The target is a phosphohistidine phosphatase, SixA, from Chlorobiaceae, an enzyme family that removes phosphate from histidine residues in signalling proteins. The binder is a nanobody, and its residues are numbered sequentially along the chain, not by an antibody scheme. Every structure and every verdict on binding here is computed, not measured in the laboratory.

Target sequence: MKTLYLVRHAKAGWKDPAQSDFDRSLTKQGRRQAEEMSERLRKKGITPERLISSPAHRALETAEIFADTLGIERREIVQKIEIYEGGIDALAVIVRSLADEDNTVMLFGHNPMISHFVQWLTAKPAEAMNTCGIAKIELDCDHWRDTAEGSGKLVWYKFPERE

Starting binder sequence: QVQLQESGGGLVQAGGSLRLSCAASGNTSSISYMGWYRQAPGKEREFVAGIADEFTAYADSVKGRFTISRDNAKNTVYLQMNSLKPEDTAVYYCAAELRRSYEDYWGQGTQVTVSS

A model of the two together, with the target as the first chain:
């Protein structure tokens, strides 16, 4: 059994029209979203063995807040630029390449691709994920390389409910 | 632990083609992923294409023009680049990732220059 948590980064903003999209950072509300959602995971005793993140500032900042709350060192977060620059195929390639010693992995990415990836994994229509939304997917396989379209089951989807 | 050697770069006219190769040696049985990345002067390194087993992925800017493939017997990954544009000019790097450690290994890069 492999478990994949797919997280859309928390709410981000534009401080300067000239700021690159890569450099966009979390708003104060976005930080509160990440703190709230990671605390809900901590209370349920969920501790992923590996955090994988897009290096775009908003995704990495979300992953760092989760790491802090869950007792994971920030330097252990694995960054993969293809999450930012690739399509759902890049997410599939990443998941298929994961270490089999890690049975529980959390991946931080962006819409629309992360939402499309939930749909690809489950072979079911899915609504767009909310900022800092978390989809828990179980893969009934012993090896990440067995991940394919429709190989996952959506166990639950949770998201911040307040503004 | 893993060594990567790129080849196949060079100068080509816009609309032309090149085929890059990346040969892996050393502890190659541990490799879970191989990919191509590129870096133009003054820019950040960006993703081009990746392969894990039979699954391939491409950056949007190259999709439909570039094809990644692997020869497992030779531990070699190829990048077929067609319909080349001046904006494809960059140093192209091969990378490999080991399954157990997520450790990245990088080649030294090969220059691709596309003239208009």

The starting design, the first baseline, sits on target helices that carry Glu82, Glu85, Asp89, Val93 and Arg96, and on the loops around Lys80 and Leu98 to Asp102. In CDR3, the binder's Tyr102 reaches into a pocket lined by target Arg50, Val78, Leu98 and Ala99, with hydrogen bonds to Asp102 and to the backbone of Ala99. Beside it, binder Glu97 pairs with target Lys80, and binder Arg100 with target Glu101. In CDR2, binder Phe55 and Asp53 meet target Arg96, while Ala57 nestles against Asp89, Ala90 and Val93. From the framework, Phe47 covers Glu82, Glu85 and Gly86, and Lys63 pairs with Asp89.

### Trial 1: Y33K + R99Y

Q: How would you characterise the predicted impact of Y33K + R99Y, one substitution in CDR1 and one in CDR3, on the bound state?

A: The bound state is predicted to be stabilised, by a large margin, so both substitutions enter the baseline. Tyr33 packs on target Val93; Lys33 instead forms a salt bridge with Glu82 and touches Ser97, although it also lies near the like-charged Lys80. Arg99 bonds to the backbone of Leu98 and packs on Ala99; Tyr99 keeps the Ala99 contact and bonds to the backbone of Asp100. The new charge pair with Glu82 probably helps, but this candidate cannot divide the gain between the two positions.

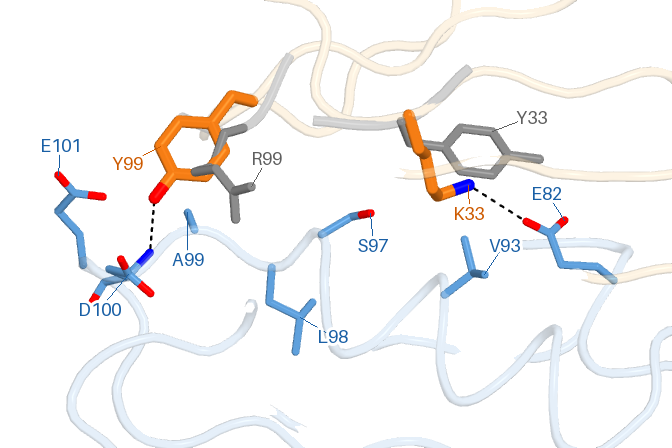
Close-up of Y33K and R99Y, with the old side chains gray, the new ones orange and target residues, including Glu82, Val93, Ala99 and Asp100, blue. Only one of the repeated predictions is pictured each time, with dashes for its possible hydrogen bonds; only those that persist from model to model count as bonds in the text.

### Trial 2: Y99R

Q: Is Y99R, which restores the starting residue in CDR3 while Lys33 stays, expected to increase the affinity of the binder for the target?

A: No; a decrease is expected, and the baseline keeps Tyr99. Arg99 still packs on target Ala99 and gains hydrogen bonds to the backbone of Arg96 and Leu98, but gives up the one to Asp100. Elsewhere, binder Glu44 loses its packing on Phe22. The count of bonds at position 99 does not explain the drop. The comparison does suggest that, beside Lys33, Tyr99 contributes to the gain of the first candidate.

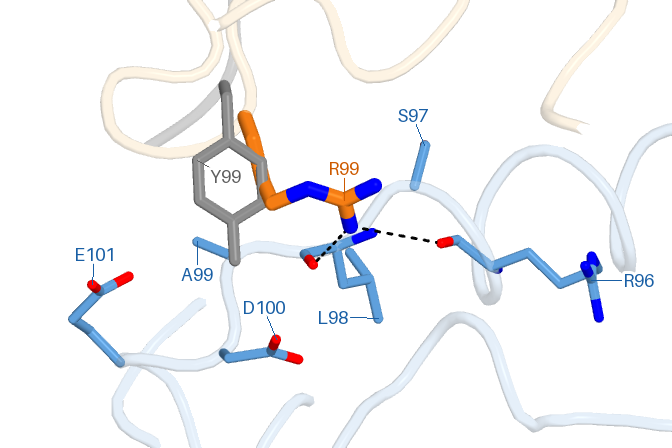
Close-up of Y99R, with target residues Arg96, Leu98, Ala99 and Asp100 among those drawn.

### Trial 3: A57T

Q: If the A57T variant, altered in CDR2, were made, would it lose grip on the target?

A: Yes, its grip is predicted to loosen, and severely; Ala57 stays. In the baseline, this small side chain packs on target Asp89 and Ala90. The model cannot place the Thr57 variant reliably, so there are no new contacts to compare. A plausible inference is that the spot is too tight for a larger, more polar side chain.

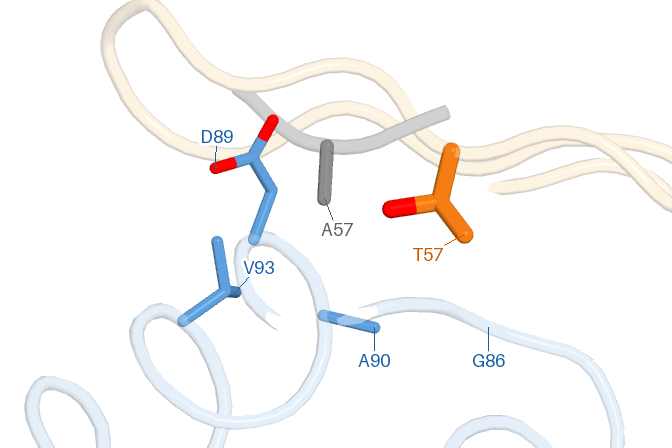
Close-up of A57T, with target residues Gly86, Asp89, Ala90 and Val93.

### Trial 4: F55G

Q: Give me a call on F55G, in CDR2: keep, cut, or indifferent?

A: Cut; binding is predicted to worsen, and Phe55 remains in the baseline. Phe55 lays its aromatic ring on target Arg96, whereas Gly55 only grazes Val93. The neighbouring Glu54 now packs on Arg96 and bonds to it through its own backbone, yet this does not appear to compensate. Losing a large aromatic side chain next to an arginine is the likely cost.

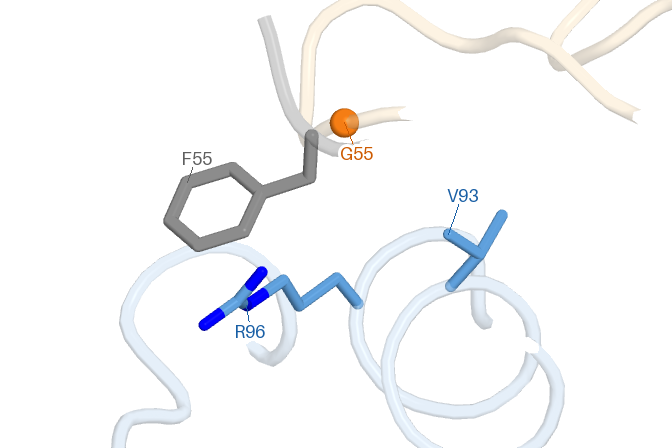
Close-up of F55G, with target residues Val93 and Arg96.

### Trial 5: I51M

Q: I51M, in CDR2: keep or toss, binding-wise?

A: Either. Binding is predicted to be about the same, and the baseline stays as it is, with Ile51. Ile51 has no lasting contact with the target, and Met51 makes only slight contact with Val93. Swapping one hydrophobic side chain for another at the margin of the interface would be expected to change little.

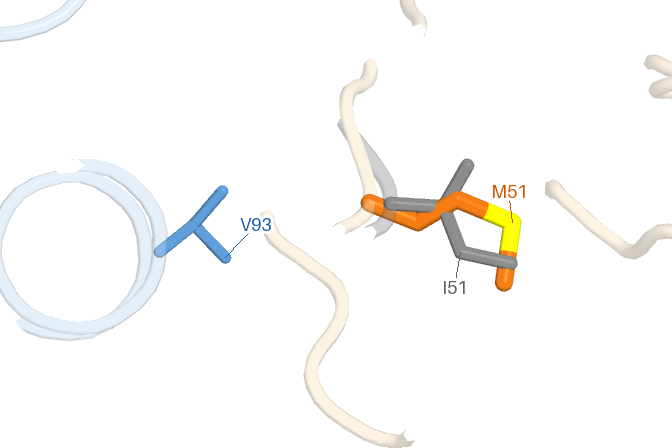
Close-up of I51M, with target residue Val93.

### Trial 6: E97Y + R100M

Q: Is predicted binding to the target preserved, improved, or reduced following E97Y + R100M, both in CDR3?

A: Reduced, and by a large margin; Glu97 and Arg100 stay. In the baseline, Glu97 forms a salt bridge with target Lys80, and Arg100 forms one with Glu101 while packing on Ala99. Neither Tyr97 nor Met100 can carry a matching charge, and the model finds no dependable placement for either. Losing both charge pairs probably matters, but the two substitutions come together, so neither can be blamed alone.

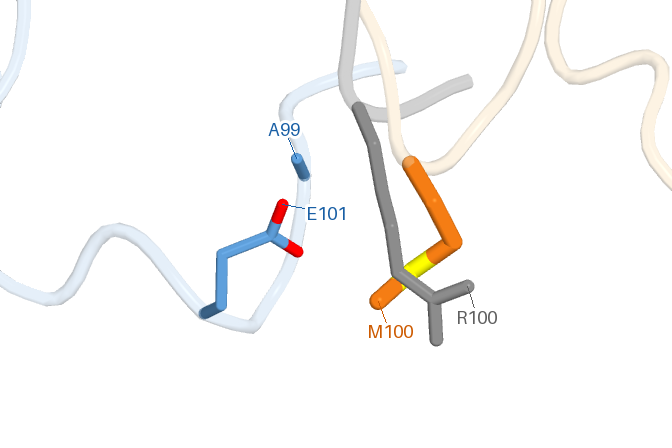
Close-up of R100M, with target residues Ala99 and Glu101.

### Trial 7: Y58F + Y99E

Q: How would you characterise the predicted impact of Y58F + Y99E, one substitution in CDR2 and one in CDR3, on the bound state?

A: The bound state is predicted to be strongly destabilised, and the baseline does not change. Position 58 only brushes target Gly86, whether it holds Tyr or Phe. At position 99, Tyr packs on Ala99 and bonds to the backbone of Asp100, while Glu99 scarcely meets Ala99. Glu99 also puts a negative charge in a stretch that contains Asp100 and Glu101, which may be unfavourable. The contacts point towards position 99, but the pair is not separated.

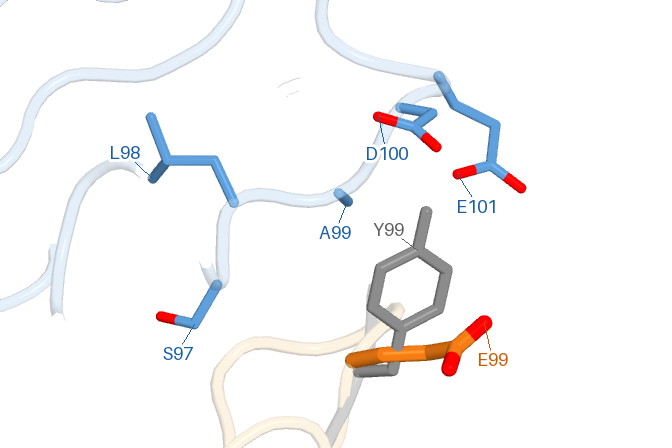
Close-up of Y99E, with target residues Ala99, Asp100 and Glu101 among those drawn.

### Trial 8: S32N

Q: Is S32N, in CDR1, expected to increase the affinity of the binder for the target?

A: Yes, an increase is expected, and Asn32 joins the baseline. Ser32 makes only marginal contact with target Ser97, while Asn32 forms a hydrogen bond to that residue's backbone. The longer polar side chain probably reaches what serine does not. Lys33 gives up its packing on Ser97, and framework Arg45 gains packing on Ile81.

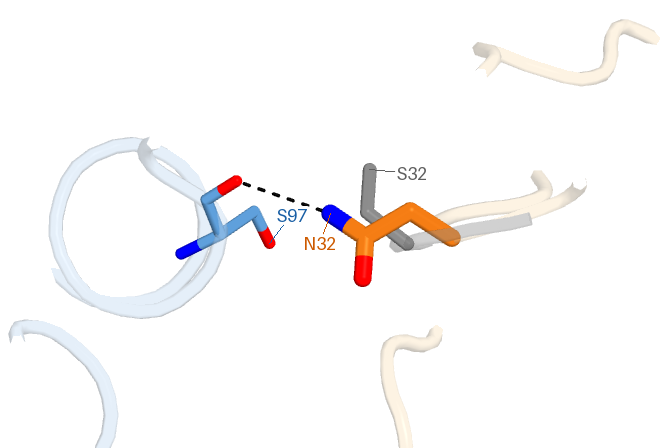
Close-up of S32N, with target residue Ser97.

### Trial 9: Y99M

Q: If the Y99M variant, altered in CDR3, were made, would it lose grip on the target?

A: Yes, its grip is predicted to loosen, and Tyr99 is retained. Tyr99 packs on target Ala99 and bonds to the backbone of Asp100; Met99 settles into no lasting contact. Methionine's side chain cannot make that hydrogen bond, which may account for part of the loss. Tyr102 picks up packing on Ala99, evidently without making up the difference.

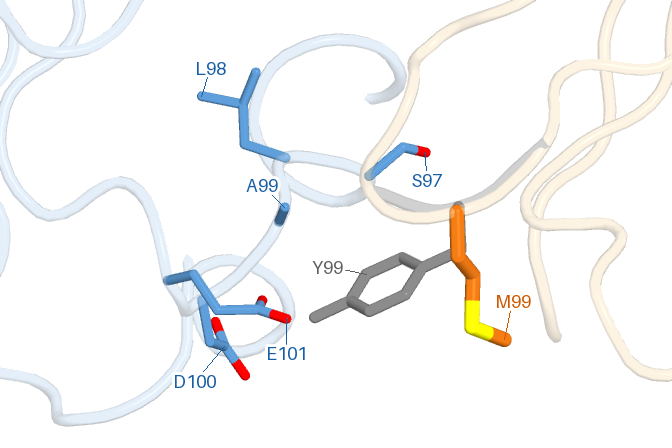
Close-up of Y99M, with target residues Leu98, Ala99 and Asp100 among those drawn.

### Trial 10: E54W + Y102W

Q: Give me a call on E54W + Y102W, one substitution in CDR2 and one in CDR3: keep, cut, or indifferent?

A: Cut; binding is predicted to worsen greatly, and both original residues stay. Glu54 has no steady partner on the target at this stage. Tyr102 is deeply engaged, packing on Arg50, Val78 and Leu98 and bonding to Asp102 and to the backbone of Ala99. The model places neither tryptophan with confidence. Tryptophan is aromatic but bulkier than tyrosine, so it may not fit the pocket at 102, though Trp54 could share the blame.

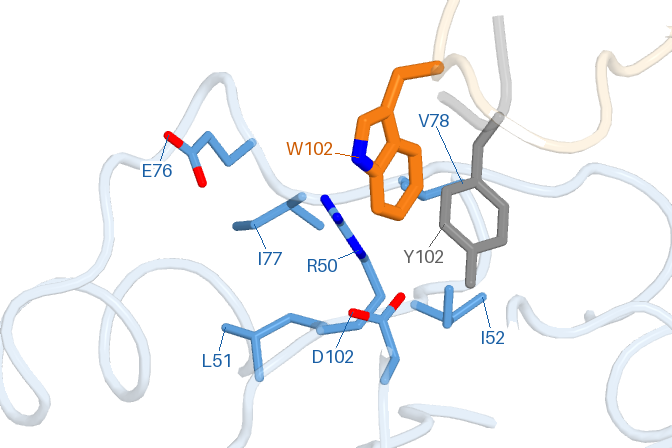
Close-up of Y102W, laid onto the earlier design's pose, with target residues Arg50, Val78 and Asp102 among those drawn.

### Trial 11: Y99R

Q: Y99R, now tried in CDR3 beside Asn32: keep or toss, binding-wise?

A: Either. Binding is predicted to be about the same, and the baseline keeps Tyr99. Arg99 loses the packing on target Ala99 and the bond to the backbone of Asp100, with no steady contact in return. Meanwhile, binder Glu54 gains a salt bridge with Arg145, which may offset the loss. The same substitution is predicted to be harmful before Asn32 is present, so the verdict on Arg99 depends on its surroundings.

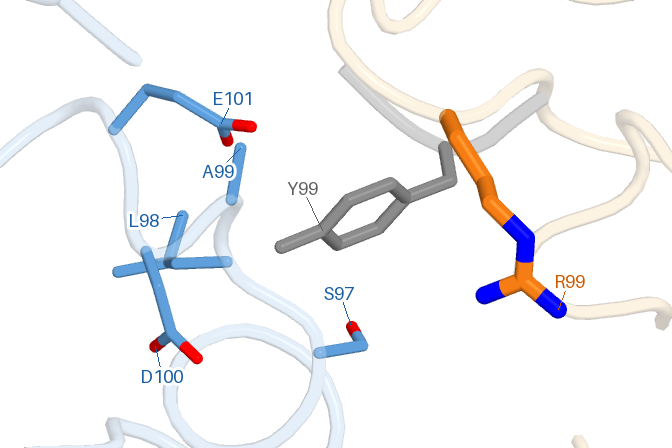
Close-up of Y99R, with target residues Ala99, Asp100 and Glu101 among those drawn.

### Trial 12: Y99R + Y102R

Q: Is predicted binding to the target preserved, improved, or reduced following Y99R + Y102R, both in CDR3?

A: Reduced, by a large margin, so both tyrosines stay. The model gives no trustworthy position for either arginine, and the contacts of Tyr102 with Arg50, Val78, Leu98, Ala99 and Asp102 can no longer be counted on. Since Y99R alone is neutral on this same baseline, the damage points to Y102R or to the combination. An arginine at 102 would also bring positive charge towards the target's own Arg50, a likely handicap.

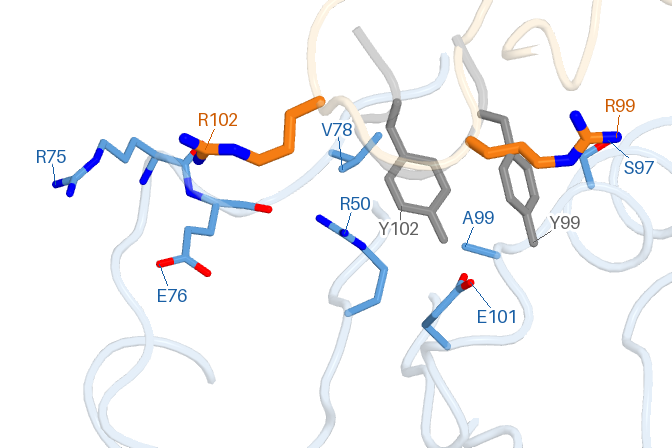
Close-up of Y99R and Y102R, with target residues Arg50, Val78, Ala99 and Glu101 among those drawn.

### Trial 13: A52Y

Q: How would you characterise the predicted impact of A52Y, in CDR2, on the bound state?

A: The bound state is predicted to be stabilised, and Tyr52 enters the baseline. Ala52 merely skims target Val93 and Ser97, whereas Tyr52 packs on Arg96 and Ser97. A large aromatic side chain probably fills space that alanine leaves open. Alongside this, Glu54 gains a salt bridge with Arg145, and Tyr99 a hydrogen bond to Glu101.

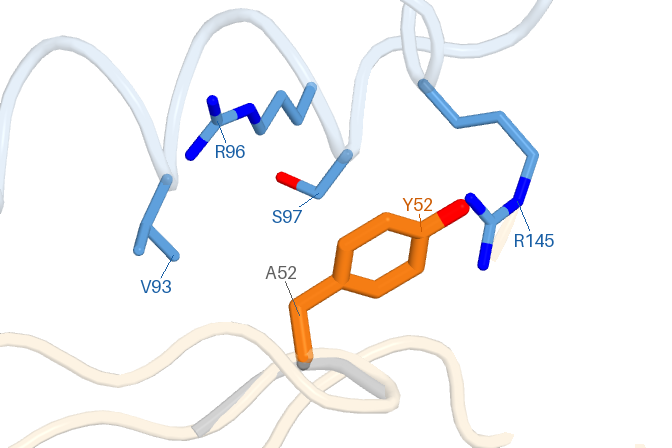
Close-up of A52Y, with target residues Val93, Arg96, Ser97 and Arg145.

### Trial 14: Y52Q + Y102N

Q: Is Y52Q + Y102N, one substitution in CDR2 and one in CDR3, expected to increase the affinity of the binder for the target?

A: No; a large decrease is expected, and both tyrosines remain. Tyr52 packs on target Arg96 and Ser97, and Tyr102 fills its pocket beside Arg50, Val78 and Leu98. The model settles on no reliable placement for Gln52 or Asn102. Both replacements are smaller and lack an aromatic ring, so lost packing is a reasonable inference, but the shares of the two positions remain unknown.

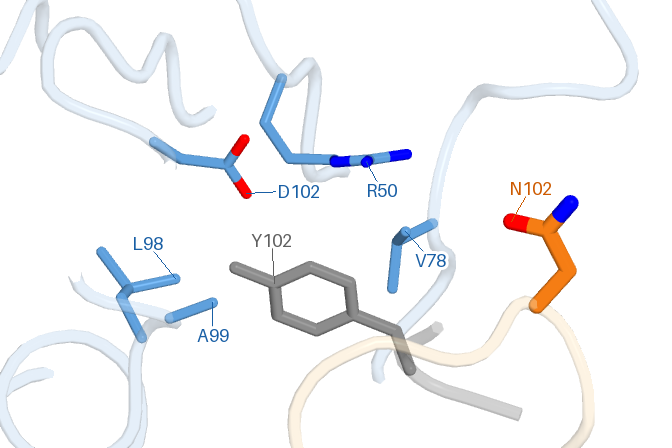
Close-up of Y102N, laid onto the earlier design's pose, with target residues Arg50, Val78, Leu98, Ala99 and Asp102.

### Trial 15: Y99V

Q: If the Y99V variant, altered in CDR3, were made, would it lose grip on the target?

A: No, its grip is predicted to stay about the same, and the baseline keeps Tyr99. This is surprising on contacts alone: Tyr99 packs on target Ala99 and bonds to Glu101 and to the backbone of Asp100, while Val99 holds no steady contact. Arg100 also loses its salt bridge with Glu101. The contacts do not explain why these losses appear to cost so little.

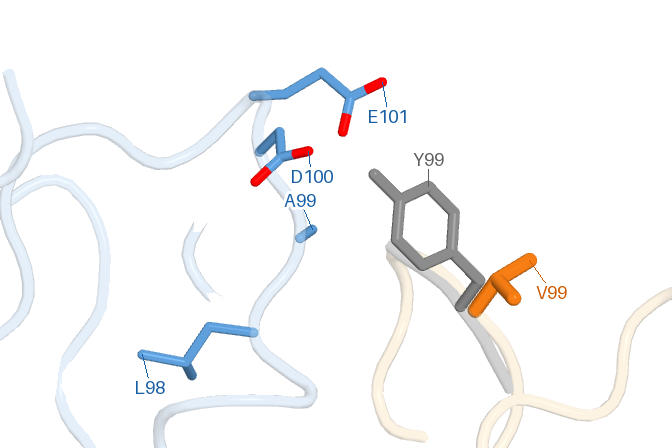
Close-up of Y99V, with target residues Leu98, Ala99, Asp100 and Glu101.

### The final design

The overall best is the baseline that carries Y33K, R99Y, S32N and A52Y, predicted to bind far better than the starting design.

Final binder sequence: QVQLQESGGGLVQAGGSLRLSCAASGNTSSINKMGWYRQAPGKEREFVAGIYDEFTAYADSVKGRFTISRDNAKNTVYLQMNSLKPEDTAVYYCAAELYRSYEDYWGQGTQVTVSS

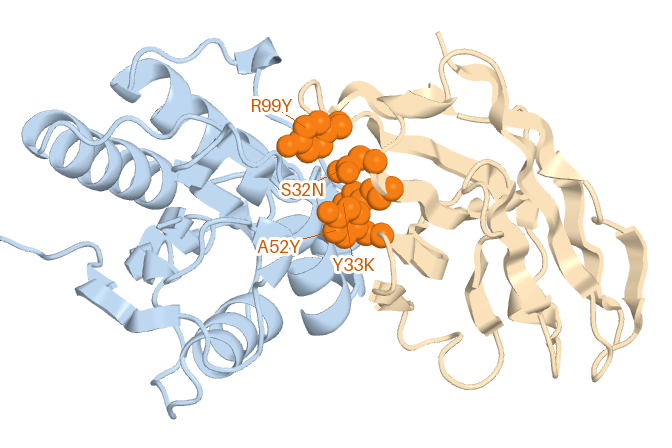
The whole final complex, with the target pale blue, the binder pale orange and the side chains that differ from the start shown as orange spheres.

### What this target wants from a binder

The predictions favor a tyrosine at 102, in the pocket beside target Arg50, Val78 and Leu98. Tryptophan, arginine and asparagine there all accompany large losses, though always with a second substitution. Next to it, they favor charges that complement the target: Glu97 for Lys80 and Arg100 for Glu101. Replacing both with uncharged residues is costly, but they are never tested apart.

In CDR2, aromatic side chains suit the area around target Arg96: Phe55 outperforms glycine, and Tyr52 outperforms alanine. Position 57 favors a small residue, since threonine is predicted to be very harmful, while position 51 tolerates a change from isoleucine to methionine. In CDR1, Asn32 is favored over serine for its bond to the backbone of Ser97. Lys33 pairs sensibly with Glu82, but its own contribution is never isolated.

Position 99 calls for caution. Tyrosine is the residue retained, yet valine performs about as well, arginine is either worse or neutral depending on the baseline, and methionine is worse. Glutamate accompanies a large loss, but only together with Y58F. What the predictions advise avoiding is bulk at 57, loss of the aromatic ring at 55, and disturbance of Tyr102.